Biochemist: The target is a bacterial heavy metal transport/detoxification protein, or possibly one domain of it.

Target sequence: MLVQSTKDLGDYNEKTFKVQNISCINCSNLIKGSLEDDFGDIEVNLETTPKKVTVEISNESQETKFEEEMSDIGFDVIE

Starting nanobody, numbered sequentially along the chain: QVQLVESGGGLVQAGGSLRLSCAASGATEGFVVYTWFRQAPGKEREFVAAVRTRSGSTTYLPSVKGRFTISRDNAKNTVYLQMSSLKPEDTAVYYCGGLGRGEGPGGDQIFYWGQGTQVTVSS

Modelled complex:
């Protein structure tokens, strides 16, 4: 018996965003190069429709900032 | 038609400096990012630097941060990469890129590339 969940209010870990406009690996590398310094490792999945981006998000403020930064570099989040 | 034309590459000794230029022409007013990527022999193309057209904010590959500076001259529609403290591992073909936002909801994004300019850093 082990693993006790202690998750409480406002807990975030990884969040996956649907992104409509990621067309190629160079777009993926632009996203990573532009944002990983501020957000840590970013995973881009080009195998799905819509494409998806996964990143660790600690709170709602960071989530909103990530969405704004994505839009600022040309990749609008759908969710 | 959008064109991106790089210039300024060449041979330089380690510790030296070089300034790359990227002249952009055509329908570039919708661009949201200008970027530099590089590709060394036998390696994948890697991100080097980007500048956001709206805010002017810049980002850099960690290994070049503090040595390279990306900038724009809007009047000349030109993007620069000022490189200093160059190292042999910076040897690569450098590509200028630009990302255009598509029209309307769900519009396609187009990533434009130049032809590349060779930078060779000798030890």

Structural biologist: Every structure and outcome here comes from computational prediction, with no affinities measured.

Biochemist: The first trial changes the binder's phenylalanine 111 to threonine. What would you expect that to do to binding?

Structural biologist: Probably weaken it. Phe111, in CDR3, packs against Asn26, Cys27 and Leu30 on a target helix, whereas threonine only grazes the target's Cys24 and Cys27. A small, polar side chain seems unable to cover that patch.

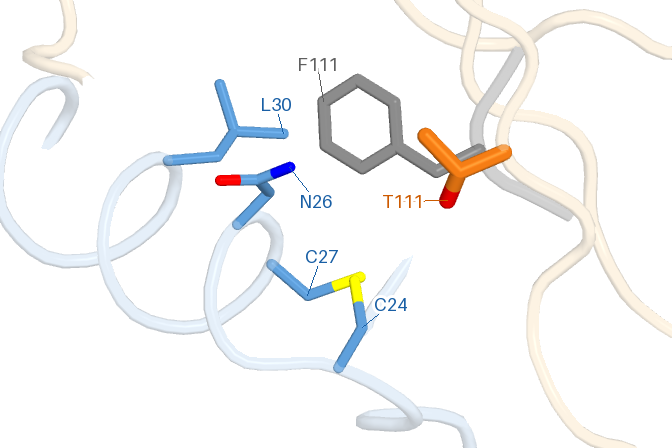
Phenylalanine 111 to threonine beside target Cys24, Asn26, Cys27 and Leu30, with the old side chain gray, the new one orange and the target's residues blue. The close-ups each come from a single predicted structure, whose polar contacts are dashed; the discussion ignores those that don't recur across predictions.

Biochemist: Suppose I order the threonine 59 to phenylalanine variant. Does it bind better or worse than the starting design?

Structural biologist: Worse, by prediction. Either residue at this CDR2 position rests against the target's Ser34, so the ring finds no new partner, while the binder's Arg101 loses its packing on target Gly74. The extra bulk may shift how the binder sits.

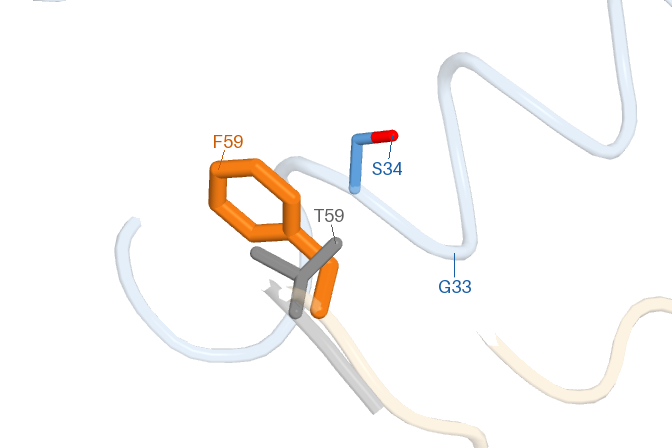
Threonine 59 to phenylalanine, with target Gly33 and Ser34.

Biochemist: What do arginine 52 to phenylalanine and phenylalanine 111 to valine together do to the strength of the complex?

Structural biologist: They weaken it greatly in the prediction, which offers no reliable binding arrangement. Arg52, in CDR2, normally forms salt bridges with the target's Glu69 and Asp72 and lies against its Ile73. Losing that charge and the ring at 111 could both hurt, but I can't divide the blame.

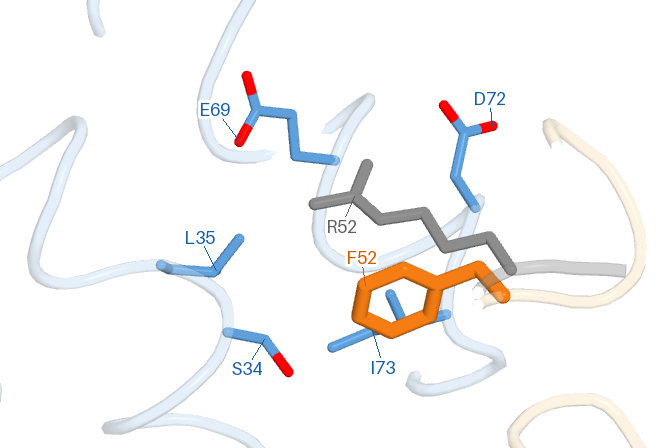
Arginine 52 to phenylalanine, with target Glu69, Asp72 and Ile73.

Biochemist: With arginine 52 to glutamine and leucine 99 to isoleucine, is binding tightened or loosened?

Structural biologist: Loosened, by the look of the model, and the binder's placement is uncertain. Glutamine is polar but cannot form arginine's salt bridges. Leu99, in CDR3, packs against the target's Phe75, and isoleucine branches closer to the backbone, which might spoil that fit. Either replacement could be responsible.

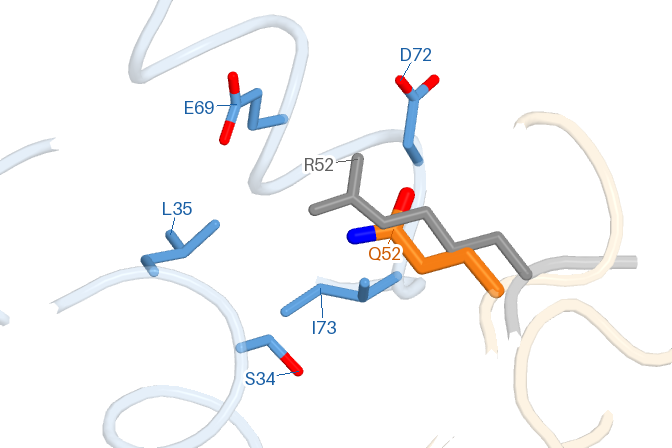
Arginine 52 to glutamine, with target Glu69, Asp72 and Ile73.

Biochemist: What should I expect from arginine 52 to glycine combined with arginine 54 to methionine?

Structural biologist: Much weaker predicted binding, with no trustworthy structure to inspect. In the starting design, CDR2's Arg54 joins Arg52 in pairing with the target's Asp72. These replacements strip both positive charges from a loop facing acidic residues, a plausible cause, though their separate effects are unknown.

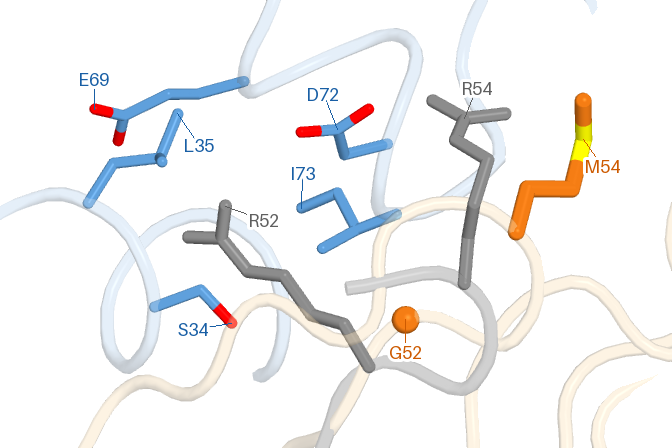
Arginine 52 to glycine and arginine 54 to methionine, with target Glu69, Asp72 and Ile73.

Biochemist: Would a glycine 107 to phenylalanine variant bind better or worse?

Structural biologist: Neither; it is predicted to be about the same. This CDR3 glycine only brushes the target's Asn21, and with phenylalanine there is a backbone hydrogen bond to that residue. The binder's Thr59 also gains a hydrogen bond to the backbone of target Gly33, and its Gln109 packs against target Gly74. Those additions bring no clear benefit, so the starting sequence remains the best design so far.

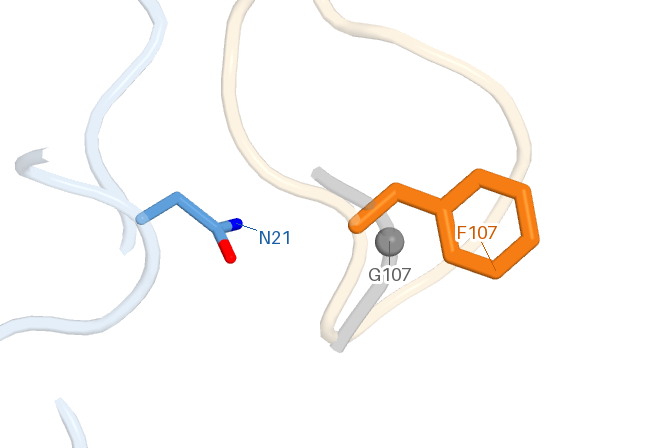
Glycine 107 to phenylalanine, with target Asn21.

Biochemist: How do arginine 54 to phenylalanine and leucine 99 to phenylalanine affect the complex?

Structural biologist: They are predicted to weaken it. Position 54 gives up its salt bridge to the target's Asp72 and makes no lasting contact in return. Phe99 keeps leucine's packing on target Phe75 and adds Gly74. The lost charge pair may outweigh that gain, but the ring could also be an awkward fit at 99.

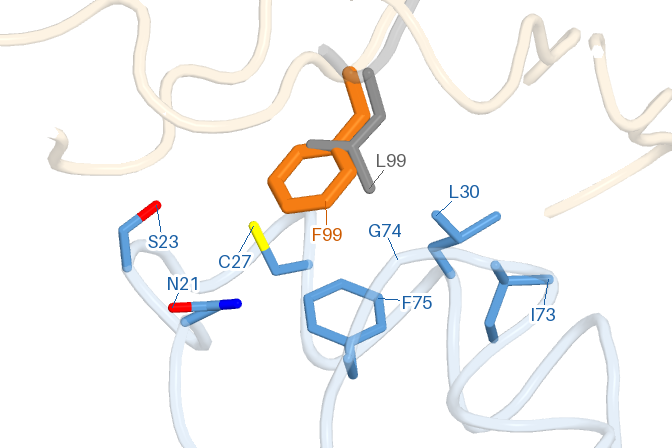
Leucine 99 to phenylalanine, with target Leu30, Ile73, Gly74 and Phe75.

Biochemist: Do arginine 52 to isoleucine and arginine 101 to proline tighten or loosen binding?

Structural biologist: They loosen it sharply in the model, leaving no dependable picture of the complex. Arg101, in CDR3, normally pairs with the target's Asp76, hydrogen bonds to the backbone of Ser71 and packs against Gly74. Proline cannot supply those polar interactions and restricts the loop, while isoleucine removes the charge at 52. I can't separate their contributions.

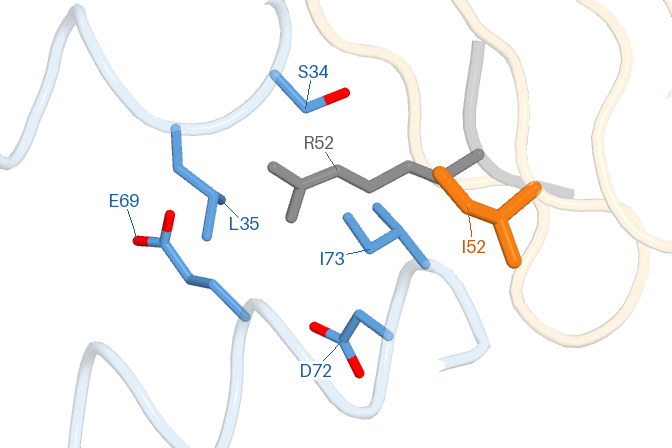
Arginine 52 to isoleucine, with target Glu69, Asp72 and Ile73.

Biochemist: What would valine 33 to methionine do to binding, if anything?

Structural biologist: Probably weaken it. Val33, in CDR1, sits against the target's hydrophobic Leu30 and Ile73. Methionine is hydrophobic too, but longer, and the prediction no longer places the binder convincingly. My inference is that this space suits a compact side chain.

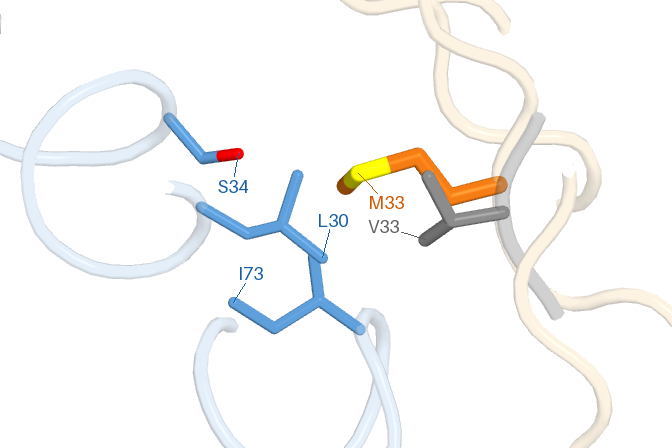
Valine 33 to methionine, with target Leu30, Ser34 and Ile73.

Biochemist: If I order phenylalanine 111 to tryptophan, do I get a better or worse binder?

Structural biologist: Its predicted binding is about the same. Tryptophan covers the target's Asn26, Cys27 and Leu30 just as phenylalanine does. Together with the threonine trial, that suggests an aromatic face suits this patch, and a bigger one adds little. We still carry the starting sequence forward.

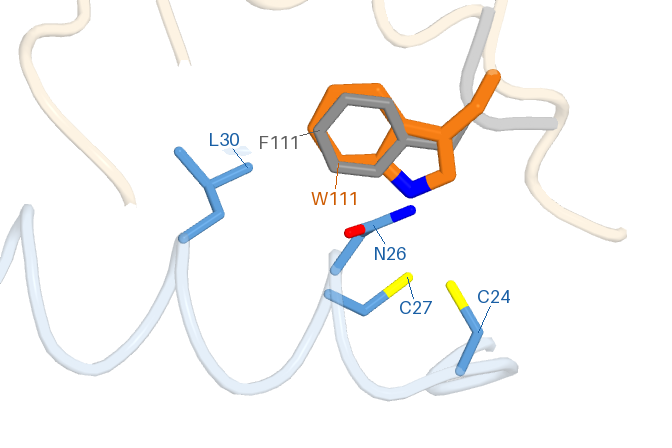
Phenylalanine 111 to tryptophan, with target Asn26, Cys27 and Leu30.

Biochemist: What does valine 32 to tyrosine do to the strength of the complex?

Structural biologist: It strengthens it, according to the prediction. This CDR1 valine only skims the target's Asp72, Ile73 and Gly74, whereas tyrosine packs against Ile73 and Gly74, where a helix gives way to a loop. Glycine has no side chain, so a ring can plausibly lie close there. The binder's Leu99 also reaches target Leu30, although its Val33 loses target Ile73 and its Arg101 loses target Ser71 and Gly74. The Tyr32 variant becomes the best design so far.

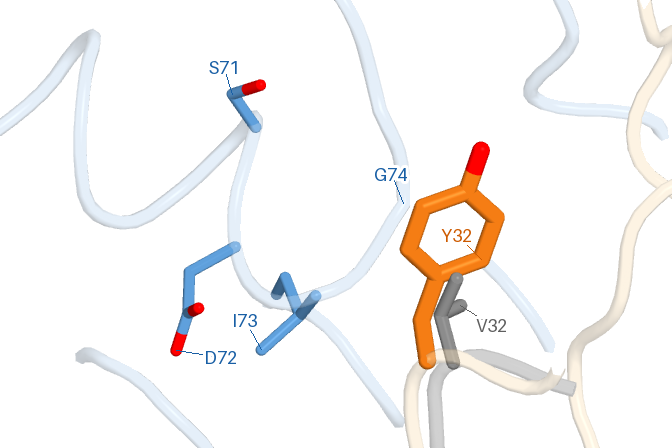
Valine 32 to tyrosine, with target Asp72, Ile73 and Gly74.

Biochemist: From there, is binding tightened or loosened by tyrosine 32 to glutamine?

Structural biologist: Loosened, judging by the model. Glutamine makes a hydrogen bond to the backbone of the target's Ser71 but gives up the packing on Ile73 and Gly74. Covering that surface appears to be worth more than the polar contact, so Tyr32 stays.

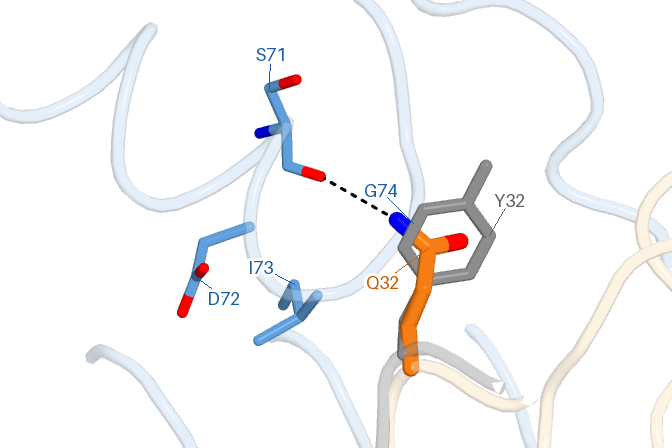
Tyrosine 32 to glutamine, with target Ser71, Ile73 and Gly74.

Biochemist: What do you expect from glutamine 109 to leucine?

Structural biologist: Weaker predicted binding. Gln109, in CDR3, packs against the target's Asn21 and hydrogen bonds to both that residue and the backbone of Gly74. Leucine packs against Asn21 and Phe75, but its side chain cannot hydrogen bond. In this particular design, that seems a poor exchange.

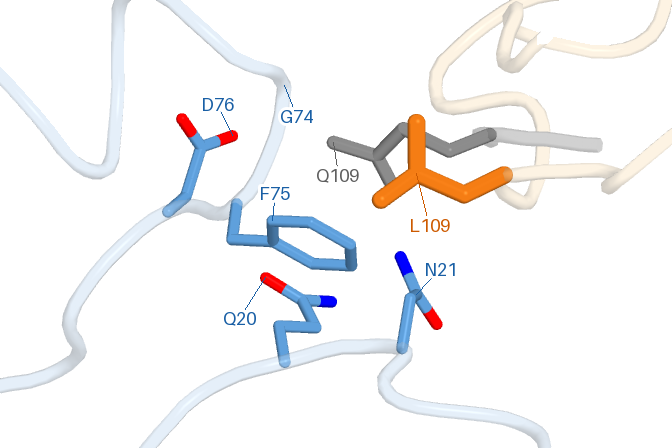
Glutamine 109 to leucine, with target Asn21, Gly74 and Phe75.

Biochemist: Would a serine 57 to lysine variant bind better or worse than the best design so far?

Structural biologist: Better; predicted binding improves. Ser57, in CDR2, has no consistent contact with the target. Lysine is long enough to form salt bridges with the target's Asp38 and Glu69, which likely explains the gain, even though the binder's framework Phe37 slips off target Leu30. Lys57 joins Tyr32 in the best design so far.

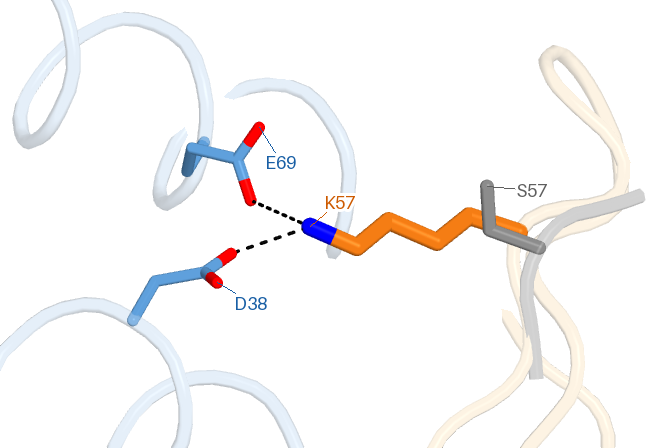
Serine 57 to lysine, with target Asp38 and Glu69.

Biochemist: How does serine 55 to phenylalanine change the strength of the complex?

Structural biologist: The prediction shows nothing notable. Ser55, also in CDR2, hydrogen bonds to the target's Asp72, while phenylalanine finds no steady partner. The binder's Phe37 regains target Leu30. Either those changes offset each other or the hydrogen bond contributes little. We keep the serine.

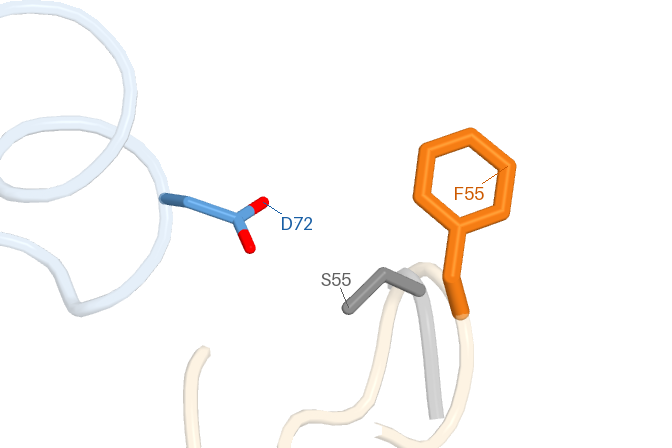
Serine 55 to phenylalanine, with target Asp72.

Biochemist: With arginine 101 to tyrosine, is binding tighter or looser?

Structural biologist: Seemingly neither, in the model. By now Arg101 has only a glancing contact with the target's Asp76, and tyrosine makes no persistent contact at all. There is apparently little left to lose here, despite arginine's role in the starting design. The replacement is not carried forward.

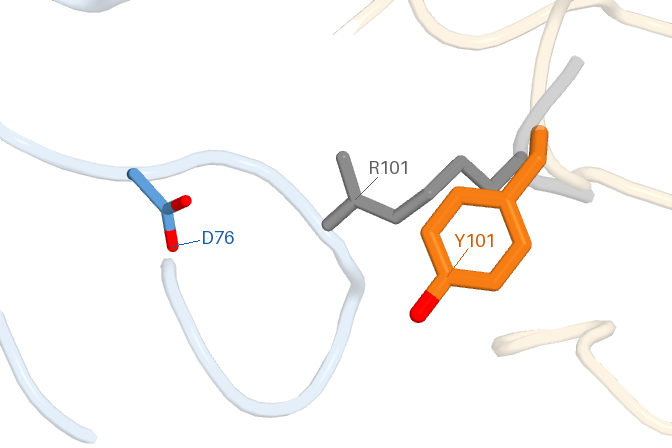
Arginine 101 to tyrosine, with target Asp76.

Biochemist: What would you expect arginine 52 to tyrosine to do?

Structural biologist: Probably weaken binding a great deal. Here Arg52 forms salt bridges with the target's Glu69 and Asp72, hydrogen bonds to the backbone of Ser34 and packs against Ile73. Tyrosine still packs against Ser34, Asp72 and Ile73 and hydrogen bonds to Glu69, but the salt bridges are gone, and the binder's Leu99 loses target Leu30. Since this replacement is made alone, it is the clearest sign that touching the same residues is insufficient and the positive charge likely matters.

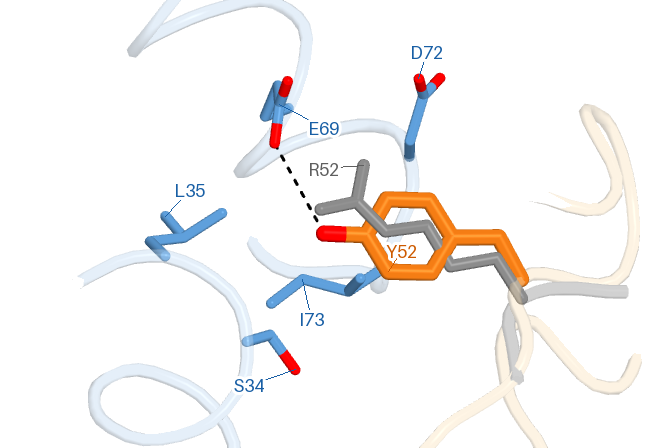
Arginine 52 to tyrosine, with target Ser34, Glu69, Asp72 and Ile73.

Biochemist: Say I order leucine 99 to methionine together with glutamine 109 to leucine. Is that better or worse than the best design so far?

Structural biologist: Better, by prediction, and both replacements are carried forward. Leu99 packs against the target's Leu30 and Phe75, while Met99 lies against Gly74 and Phe75. Gln109 packs against target Asn21 and Phe75 and hydrogen bonds to the backbone of Gly74; Leu109 instead packs against Gly74 and makes a backbone hydrogen bond to Asn21. Elsewhere, the binder's Thr35 gains packing on target Leu30 and its Arg45 a hydrogen bond to Asn26, while its Phe37 and Trp113 lose target Asn29 and Asn26, respectively.

Leu109 without Met99 is predicted to weaken the earlier design that lacks Lys57, so its effect seems to depend on context. Flexible methionine may let CDR3 settle differently, but it is never tried alone, so the credit belongs to the pair.

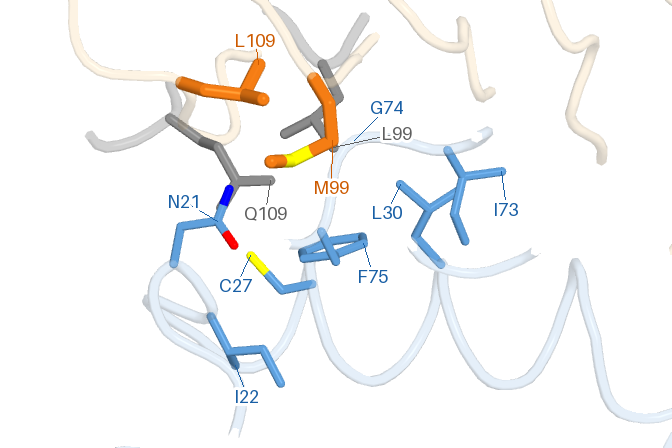
Leucine 99 to methionine and glutamine 109 to leucine, with target Asn21, Leu30, Gly74 and Phe75.

Biochemist: What does tyrosine 32 to tryptophan do to the strength of the complex?

Structural biologist: Nothing notable is predicted. Tryptophan keeps tyrosine's packing on the target's Gly74 but not on Ile73. Since valine and glutamine both fare worse than tyrosine, a ring over Gly74 may be the useful feature. Tyr32 stays.

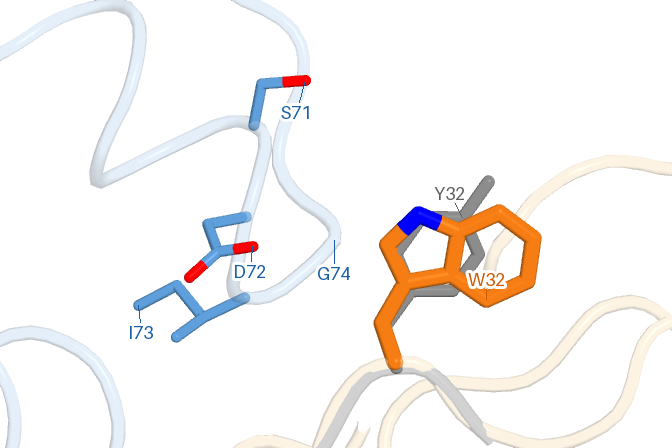
Tyrosine 32 to tryptophan, with target Ile73 and Gly74.

Biochemist: Which design is best overall?

Structural biologist: The one carrying Tyr32, Lys57, Met99 and Leu109. It is predicted to bind far better than the starting design, and its interface is modelled with confidence.

Its sequence is: QVQLVESGGGLVQAGGSLRLSCAASGATEGFYVYTWFRQAPGKEREFVAAVRTRSGKTTYLPSVKGRFTISRDNAKNTVYLQMSSLKPEDTAVYYCGGMGRGEGPGGDLIFYWGQGTQVTVSS

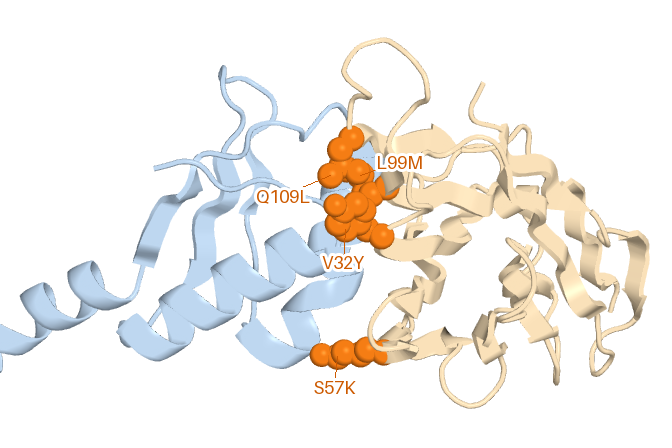
The whole final complex, with the target pale blue, the binder pale orange and the side chains that differ from the start as orange spheres.

Biochemist: So what does this target want from a binder?

Structural biologist: The predictions favor positive charge in CDR2 facing the target's acidic residues: Arg52 against Glu69 and Asp72, and Lys57 against Asp38 and Glu69. Beside that, they favor close, largely hydrophobic packing. That means an aromatic residue at binder position 111 over the target's Asn26, Cys27 and Leu30, another at 32 over Gly74, and a compact valine at 33 against Leu30 and Ile73. The binder's Met99 and Leu109 are favored as a pair along the target's Gly74 and Phe75 loop. Its Thr35, Phe37, Arg45 and Phe47 line the helix bearing target Asn26 and Leu30, though no trial probes them.

The predictions argue most strongly against replacing the binder's Arg52, since every variant without it fares worse. They also disfavor threonine at 111, glutamine at 32, methionine at 33, phenylalanine at 59 and leucine at 109 on its own. Rings added at 55, 101 or 107 bring no predicted gain, so bulk seems to help only where it has target surface to lie against.